Client: The target is a transglycosylase from Paenibacillus alvei, or possibly one domain of it: MNCTCNQCKHEFDIDVQSRVLFDDVEEMYFTCPKCSEHYRVTVSNTDIRKKIKQIQKATADGNVNRMKKLKKQVNKMVEDLKEEVKNHG

My starting antibody Fv, numbered sequentially along each chain, is: VH: QVQLQQSGTELKKPGASVKISCKATGYTFTKYHIEWIKQRPGHGLEWIGEISIRRGRANYNENFKGKATFTANTSSNTVYMQLSSLTSEDSAVYYCARGKYLQPFAYWGQGTLVTVSA VL: DIVMTQSQKFMSTSVGDRVSVTCKASQNVHGFVAWYQEKPGQSPKTLIYSATKRQSGVPDRFTGSASGTDFTLTITNVQSEDLAEYFCQQDLQRPFTFGGGTKLEIK

Predicted structure:
């Protein structure tokens, strides 16, 4: 996937990385290889990652209703975690 | 105005313990970590670890597990670092600094000199 | 652990010059590098974060740059008050690690 850096306008292929912010909270991100501008993709914790695996299973099983319910739960969990990360170190 | 005020110079004998305080003012204490850094003459800077005030949880550099212990008193906006079983290698200046994810250690305490001698 | 190497322990320069302090990471740190200035008798002060971003209140004669695992702090128009030791640090992952420092002497 190619993108253009908002800061320096360099074009590059996105290379998504992960790192631990604190405890079990991880950030998925990529950086511009020219100017090092940081771009956050999402955050997750252990509970979110477990739910994502349940979504993958529900999708593979063809259980559309369960998949949709789990996706809605994960979206809320991610938004709550984003707020936690914003407000605390 | 963000300020980290550390306790004063400590003179200790080998085998003793020391407890250094770091009092934070000028910001919401529970929104940041407190980081601890060791500086020995000629040895640069070494990260000891950090404590999350809100979670009450500490992360230690493996080299300092069993040596350093962090605690916090949210009533007094103060973090403490205890160093146990002191040796001459623990003689250093110790800094506290305010940390947060994806942010630099922008605010440092003035440092606390610990001298360990027989 | 990620090792940060500052190969030059001492550098000497004159007022008005351009000087570059270098730092090499033992692996890709994705631009998570800070630079600190420690003047005699003072605690460290942050100059640069995220490899290239200047901390508020830092003169624009201080700039950071990155190329792969090589990081550079460049000081243009060096001033007498720039007499200090300069440290790089990675904050990608714990334990956070510092370079060994570079002492800048000014004549």
């Amino acid at each position: 996937m190619n993108c253009t850096c908002n800061q320096c306008k360099h074009e590059f292929d996105i290379d998504v990385q992960s790192r631990v912010l604190f405890d079990d909270v991880e950030e998925m991100y990529f950086t511009c290889p020219k100017c090092s501008e940081h771009y956050r993709v999402t955050v997750s914790n252990t509970d979110i990652r477990k739910k994502i695996k349940q979504i993958q299973k529900a999708t593979a099983d063809g259980n559309v209703n369960r998949m949709k319910k789990l996706k809605k739960q994960v979206n809320k969990m991610v938004e709550d975690l984003k707020e936690e990360v914003k407000n605390h170190g | 105005q963000v300020q980290l005020q550390q306790s004063g110079t400590e003179l200790k004998k080998p085998g003793a313990s020391v407890k250094i305080s770091c009092k934070a003012t000028g910001y919401t204490f529970t929104k940041y970590h407190i980081e601890w850094i060791k500086q020995r003459p000629g040895h640069g800077l070494e990260w000891i670890g950090e404590i999350s005030i809100r979670r009450g949880r500490a992360n230690y550099n493996e080299n300092f597990k069993g040596k350093a212990t962090f605690t916090a008193n949210t009533s007094s906006n103060t973090v403490y670092m205890q160093l146990s079983s002191l040796t001459s290698e623990d003689s250093a200046v110790y800094y506290c600094a305010r940390g947060k994810y994806l942010q630099p250690f922008a605010y440092w305490g003035q440092g606390t000199l610990v001298t360990v001698s027989a | 652990d990620i090792v940060m190497t500052q190969s030059q322990k001492f550098m000497s320069t004159s007022v008005g010059d351009r000087v570059s302090v270098t730092c090499k990471a033992s692996q890709n740190v994705h631009g998570f590098v800070a630079w600190y200035q420690e003047k005699p008798g003072q605690s460290p002060k942050t100059l640069i974060y995220s490899a290239t971003k200047r901390q508020s209140g830092v003169p624009d004669r201080f700039t950071g740059s990155a190329s792969g695992t090589d990081f550079t702090l460049t000081i243009t128009n060096v001033q007498s008050e720039d007499l200090a030791e300069y440290f790089c640090q990675q904050d990608l992952q714990r334990p956070f690690t510092f370079g060994g420092g570079t002492k800048l002497e000014i004549k």

What is the site like?

Consultant: It spans the target's strands around Arg19, Leu21, Tyr29 and His38, a loop carrying Asp23, and the C-terminal stretch from Glu84 to Gly89. None of these binders has been made or tested, so every structure and outcome is a prediction.

Client: With the start as our template, is it gain, loss or no change from light L92F?

Consultant: A large predicted loss. Light Leu92 rests against target Arg19. A rigid ring may fit poorly there, but the variant has no reliable pose to confirm it.

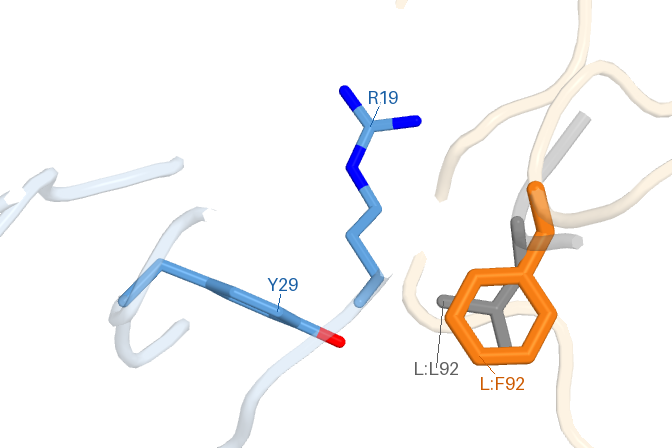
Light L92F near target Arg19 and Tyr29, with the old side chain gray, the new one orange and target residues blue. Each close-up shows one of several predicted models, with close polar atoms joined by dashes; the text counts only contacts that most of the models share.

Client: Up, down or flat: binding after light G31D/L92N/R94S?

Consultant: Sharply down, by prediction. In the template, light Gly31 grazes target Ser36, light Leu92 meets target Arg19, and light Arg94 hydrogen-bonds to the target's Leu21 backbone. The variant cannot be placed confidently, and no single mutation can be blamed.

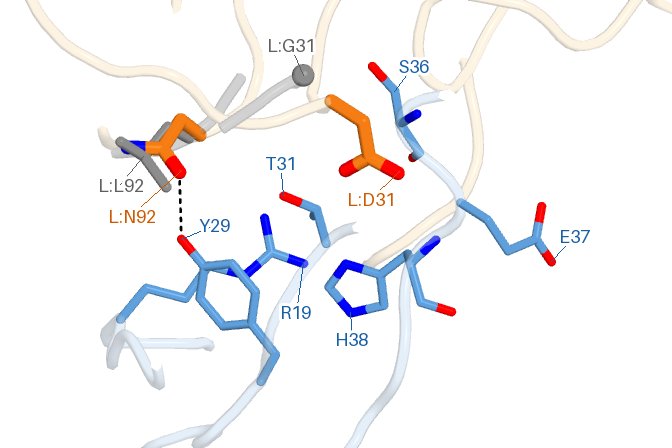
Light L92N and G31D near target Arg19, Tyr29 and Ser36.

Client: Does heavy Y101L raise, lower or preserve binding?

Consultant: It is expected to preserve it, so the template stays. Leucine keeps tyrosine's packing against target Leu21, Phe22 and His88, suggesting that hydrophobic bulk suffices in this pose. Elsewhere, hydrogen bonds to target His88 and Arg19 appear, while heavy Leu102 leaves target His38.

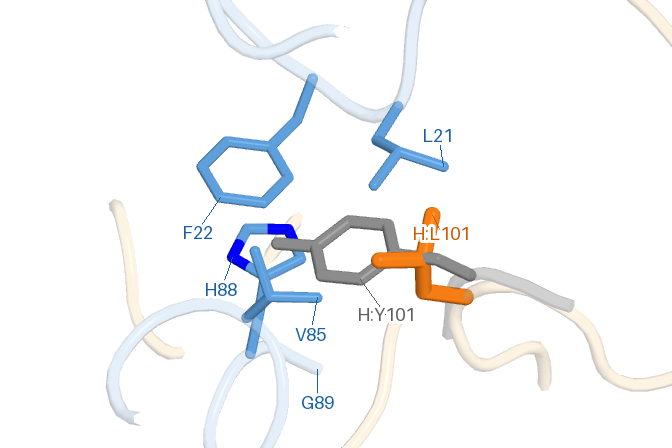
Heavy Y101L beside target Leu21, Phe22 and His88.

Client: Is heavy Y32R with light G31K/A51H a stronger binder than the template, or a weaker one?

Consultant: Neither; it is modelled as equivalent and is not kept. The pose changes. Heavy Tyr32 only brushes target Gly89, whereas arginine forms a salt bridge with target Asp23 and leans on target His88. Both light positions go from skimming target Ser36 to having no lasting contact.

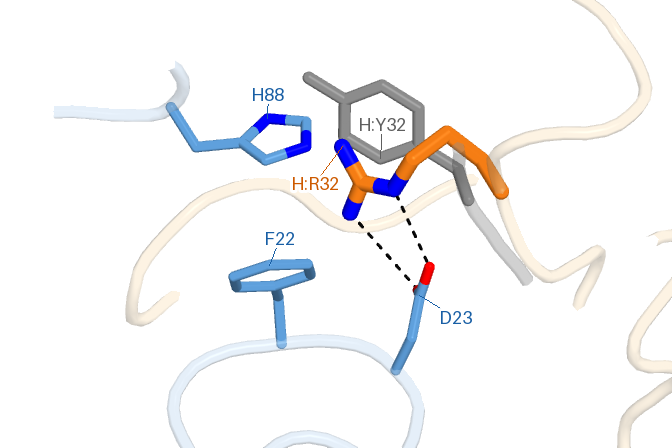
Heavy Y32R near target Phe22, Asp23 and His88, with the old binder laid onto the new pose.

Client: Before I order heavy H33K/Y101A with light F32R, does it hurt binding?

Consultant: Yes, predicted binding suffers badly, and no dependable pose emerges. The variant removes the rings of heavy His33 at target Gly89, heavy Tyr101 at the target's Leu21 patch, and light Phe32 at target Arg19, Tyr29 and His38. Lost packing is a plausible cause.

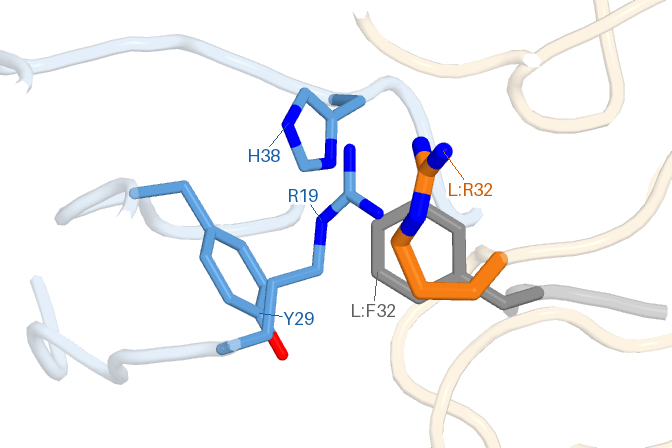
Light F32R beside target Arg19, Tyr29 and His38.

Client: Does light F32D do anything to binding at all?

Consultant: Yes, it greatly weakens computed binding and leaves the pose uncertain. Aspartate might seem a natural partner for target Arg19, but it probably cannot replace phenylalanine's broad surface against that arginine and the neighbouring rings.

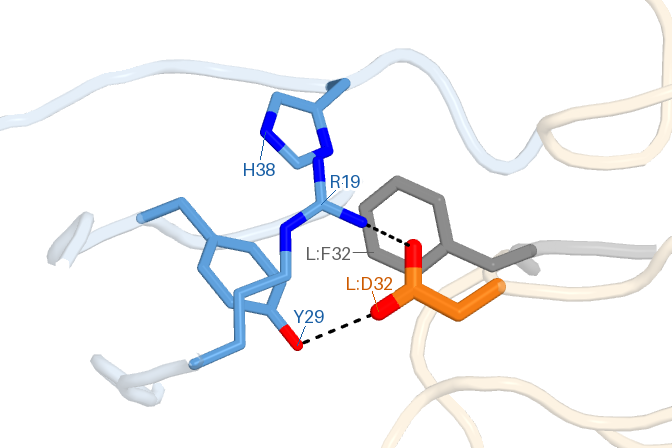
Light F32D beside target Arg19, Tyr29 and His38.

Client: Gain, loss or no change from heavy Y101F with light S50T/R94K?

Consultant: A predicted loss, conservative as the mutations look. Heavy Tyr101 gives up its hydroxyl, light Ser50 gains a methyl beside target Ser36, and lysine replaces the arginine bonding to the target's Leu21 backbone. Without a trustworthy pose, the cause stays open.

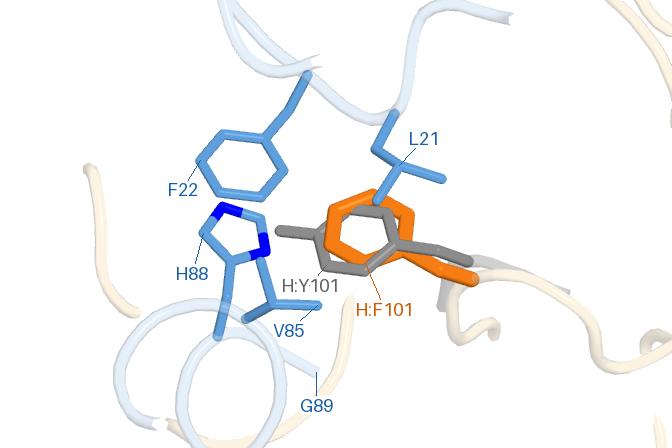
Heavy Y101F beside target Leu21, Phe22 and His88.

Client: Up, down or flat after heavy L102P?

Consultant: Up, in the prediction, and this becomes the template. Leucine's packing against target His38 goes, and proline hardly reaches target Gly89. Heavy Lys31 and His33 release that glycine, while heavy Lys31 and Tyr32 form hydrogen bonds with target His88 and Asn87, respectively. Proline restricts the backbone, so it may help by reshaping CDR-H3.

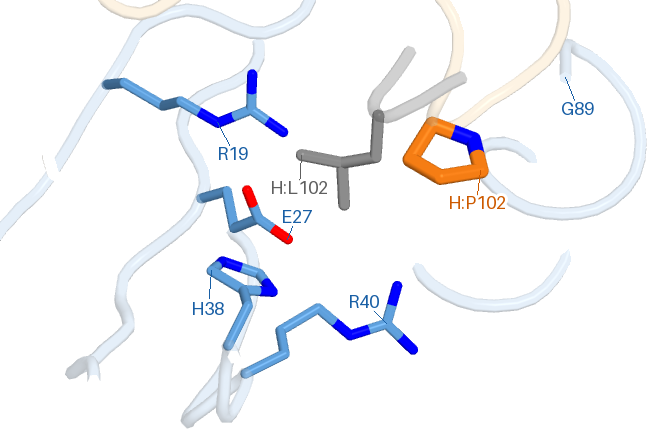
Heavy L102P with target Arg19, His38 and Gly89.

Client: On this template, does light F32D raise, lower or preserve binding?

Consultant: It again lowers predicted binding steeply, with no settled pose. Light Phe32 still lies against target Arg19, Tyr29 and His38 in the template, and that packing appears just as necessary.

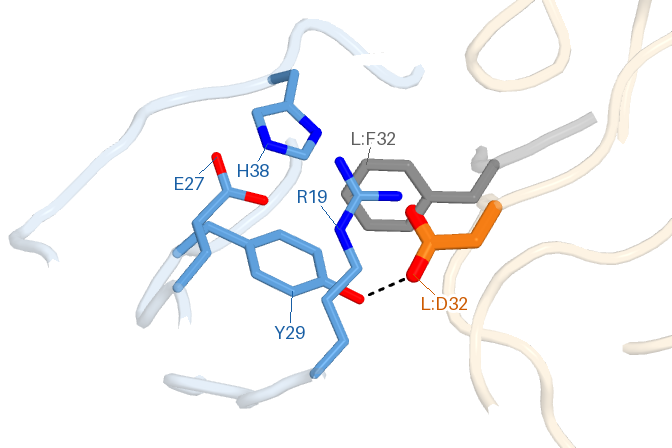
Light F32D with target Arg19, Glu27, Tyr29 and His38.

Client: Is the heavy Y101T variant stronger or weaker?

Consultant: Weaker, as modelled. Heavy Tyr101 now contacts target Leu21, Glu27, Val85 and Gly89, hydrogen-bonding to the glutamate and the glycine's backbone. Threonine keeps the leucine and valine contacts and bonds to target His88, but seems too short for the rest.

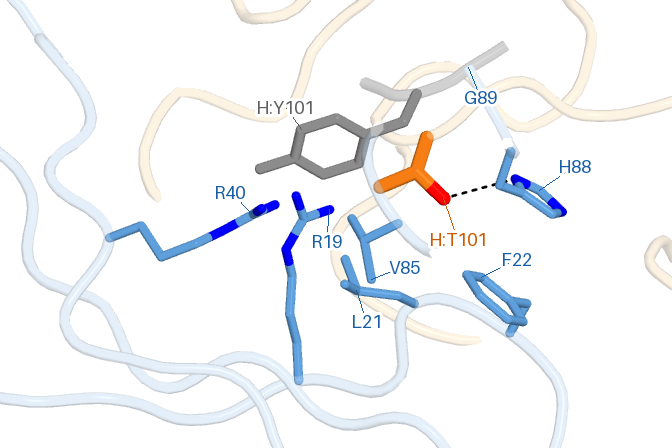
Heavy Y101T with target Leu21, Val85, His88 and Gly89.

Client: Before heavy H33N goes on the order sheet, does it hurt?

Consultant: No, it is predicted to help, and it joins the template. Histidine sits against target Phe22 and His88, bonding to the latter. Asparagine instead hydrogen-bonds to target Asp23, so a compact donor apparently suits this acidic loop.

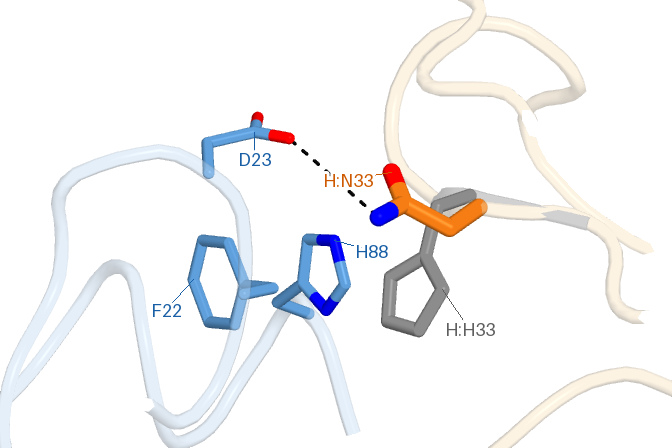
Heavy H33N beside target Phe22, Asp23 and His88.

Client: Does heavy R54Q do anything at all?

Consultant: Not really; it is computed to be neutral, and arginine stays. The salt bridge to target Asp23 disappears, as does heavy Tyr101's backbone bond to target Gly89, and glutamine merely grazes target Glu84. Other partners of the aspartate, such as heavy Asn33, may make that bridge dispensable.

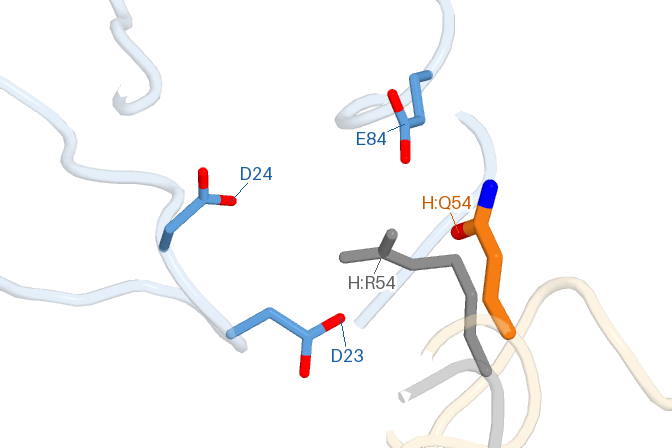
Heavy R54Q near target Asp23, Asp24 and Glu84.

Client: Gain, loss or no change from heavy K31Y/Y32S with light D91E?

Consultant: No predicted change, so the template stands. Heavy Tyr31 and light Glu91 retain backbone bonds to target His88 and Arg19, respectively, though the salt bridge to that arginine goes. Heavy Ser32 loses tyrosine's hold on target Asn87 and His88. Heavy Arg98 picks up target Gly89 as heavy Lys100 and Tyr101 release it, perhaps compensating.

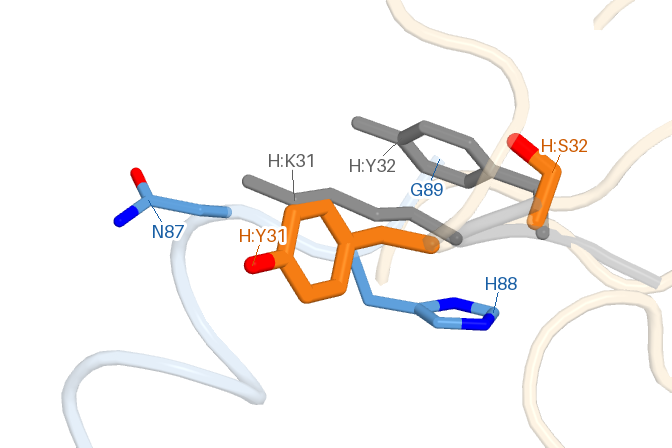
Heavy Y32S and K31Y near target Asn87, His88 and Gly89.

Client: Up, down or flat after heavy N33Q with light G31R/F32L?

Consultant: Far down, by prediction. Heavy Gln33 touches target Phe22 and shifts the hydrogen bond with target Asp23 onto its backbone. Light Leu32 keeps target Arg19 and Tyr29 but loses His38, and some heavy contacts with the target's C-terminus go. Light Arg31 adds bonds to target Pro33 and Ser36, apparently too little in return, though the mutations' effects cannot be separated.

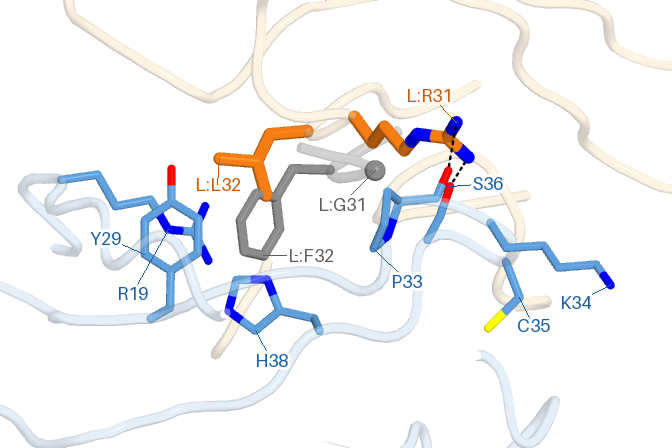
Light F32L and G31R with target Arg19, Tyr29, Pro33, Ser36 and His38.

Client: Does heavy G99L/P104M with light D91G raise, lower or preserve binding?

Consultant: It raises predicted binding and becomes the template. Heavy Leu99 scarcely meets the target, and heavy Met104 makes no stable contact, much like their predecessors. Light Gly91 drops the salt bridge to target Arg19 but keeps the backbone bond. Heavy Tyr101 gains packing and a hydrogen bond with target Arg40, and heavy Pro102's backbone bonds to target Arg19, while bonds to target Val20, His38 and Gly89 are lost. CDR-H3 may be settling better, but no mutation can take sole credit.

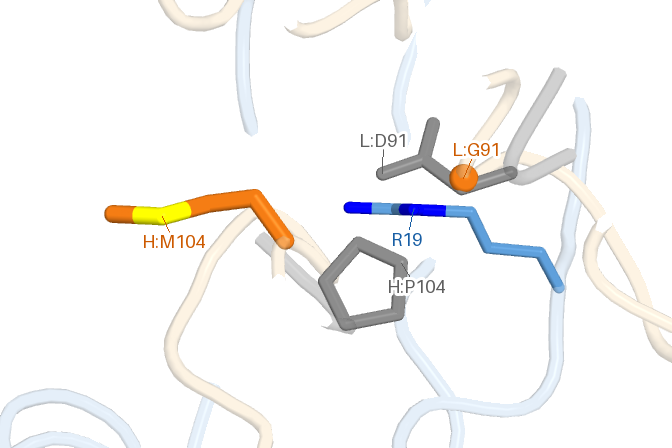
Light D91G and heavy P104M with target Arg19.

Client: Is light R94F stronger than that template, or weaker?

Consultant: It is expected to be weaker. Phenylalanine lies against target Val20 and Leu21 but cannot make arginine's hydrogen bond to the latter's backbone. Heavy Glu50 also ends up near target Asp23, where like charges may repel.

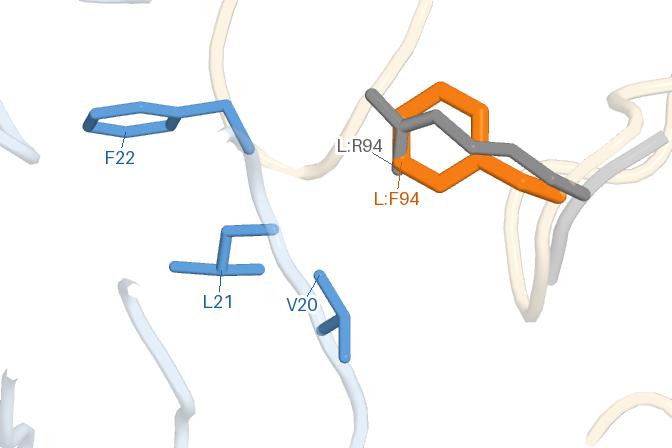
Light R94F beside target Val20, Leu21 and Phe22.

Client: Which design comes out best overall?

Consultant: The one carrying heavy H33N/G99L/L102P/P104M and light D91G. It is predicted to bind far better than the start, with a confidently modelled interface: VH: QVQLQQSGTELKKPGASVKISCKATGYTFTKYNIEWIKQRPGHGLEWIGEISIRRGRANYNENFKGKATFTANTSSNTVYMQLSSLTSEDSAVYYCARLKYPQMFAYWGQGTLVTVSA VL: DIVMTQSQKFMSTSVGDRVSVTCKASQNVHGFVAWYQEKPGQSPKTLIYSATKRQSGVPDRFTGSASGTDFTLTITNVQSEDLAEYFCQQGLQRPFTFGGGTKLEIK

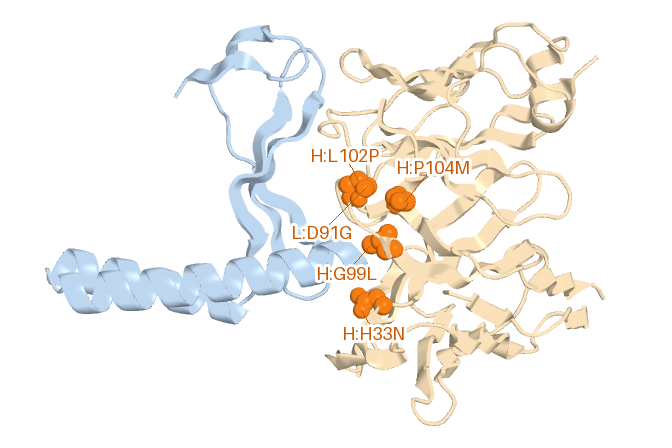
The final complex, with the target pale blue, the binder pale orange and side chains that differ from the start as orange spheres.

Client: So what does this target want from a binder?

Consultant: On the light chain, the predictions favor Phe32 against target Arg19, Tyr29 and His38, Leu92 against the same arginine, and Arg94 donating a hydrogen bond to the target's Leu21 backbone.

On the heavy chain, they favor a large side chain at 101. Tyrosine there spans target Leu21, Glu27, Arg40 and Val85, although leucine does as well on the starting template. They also favor proline at heavy 102 and a compact donor, heavy Asn33, facing target Asp23. Heavy Leu99 and Met104 with light Gly91 are supported only as a set, while heavy 31, 32 and 54 look tolerant.

They argue against charge at light 32, phenylalanine at light 92 or 94, and a short side chain at heavy 101.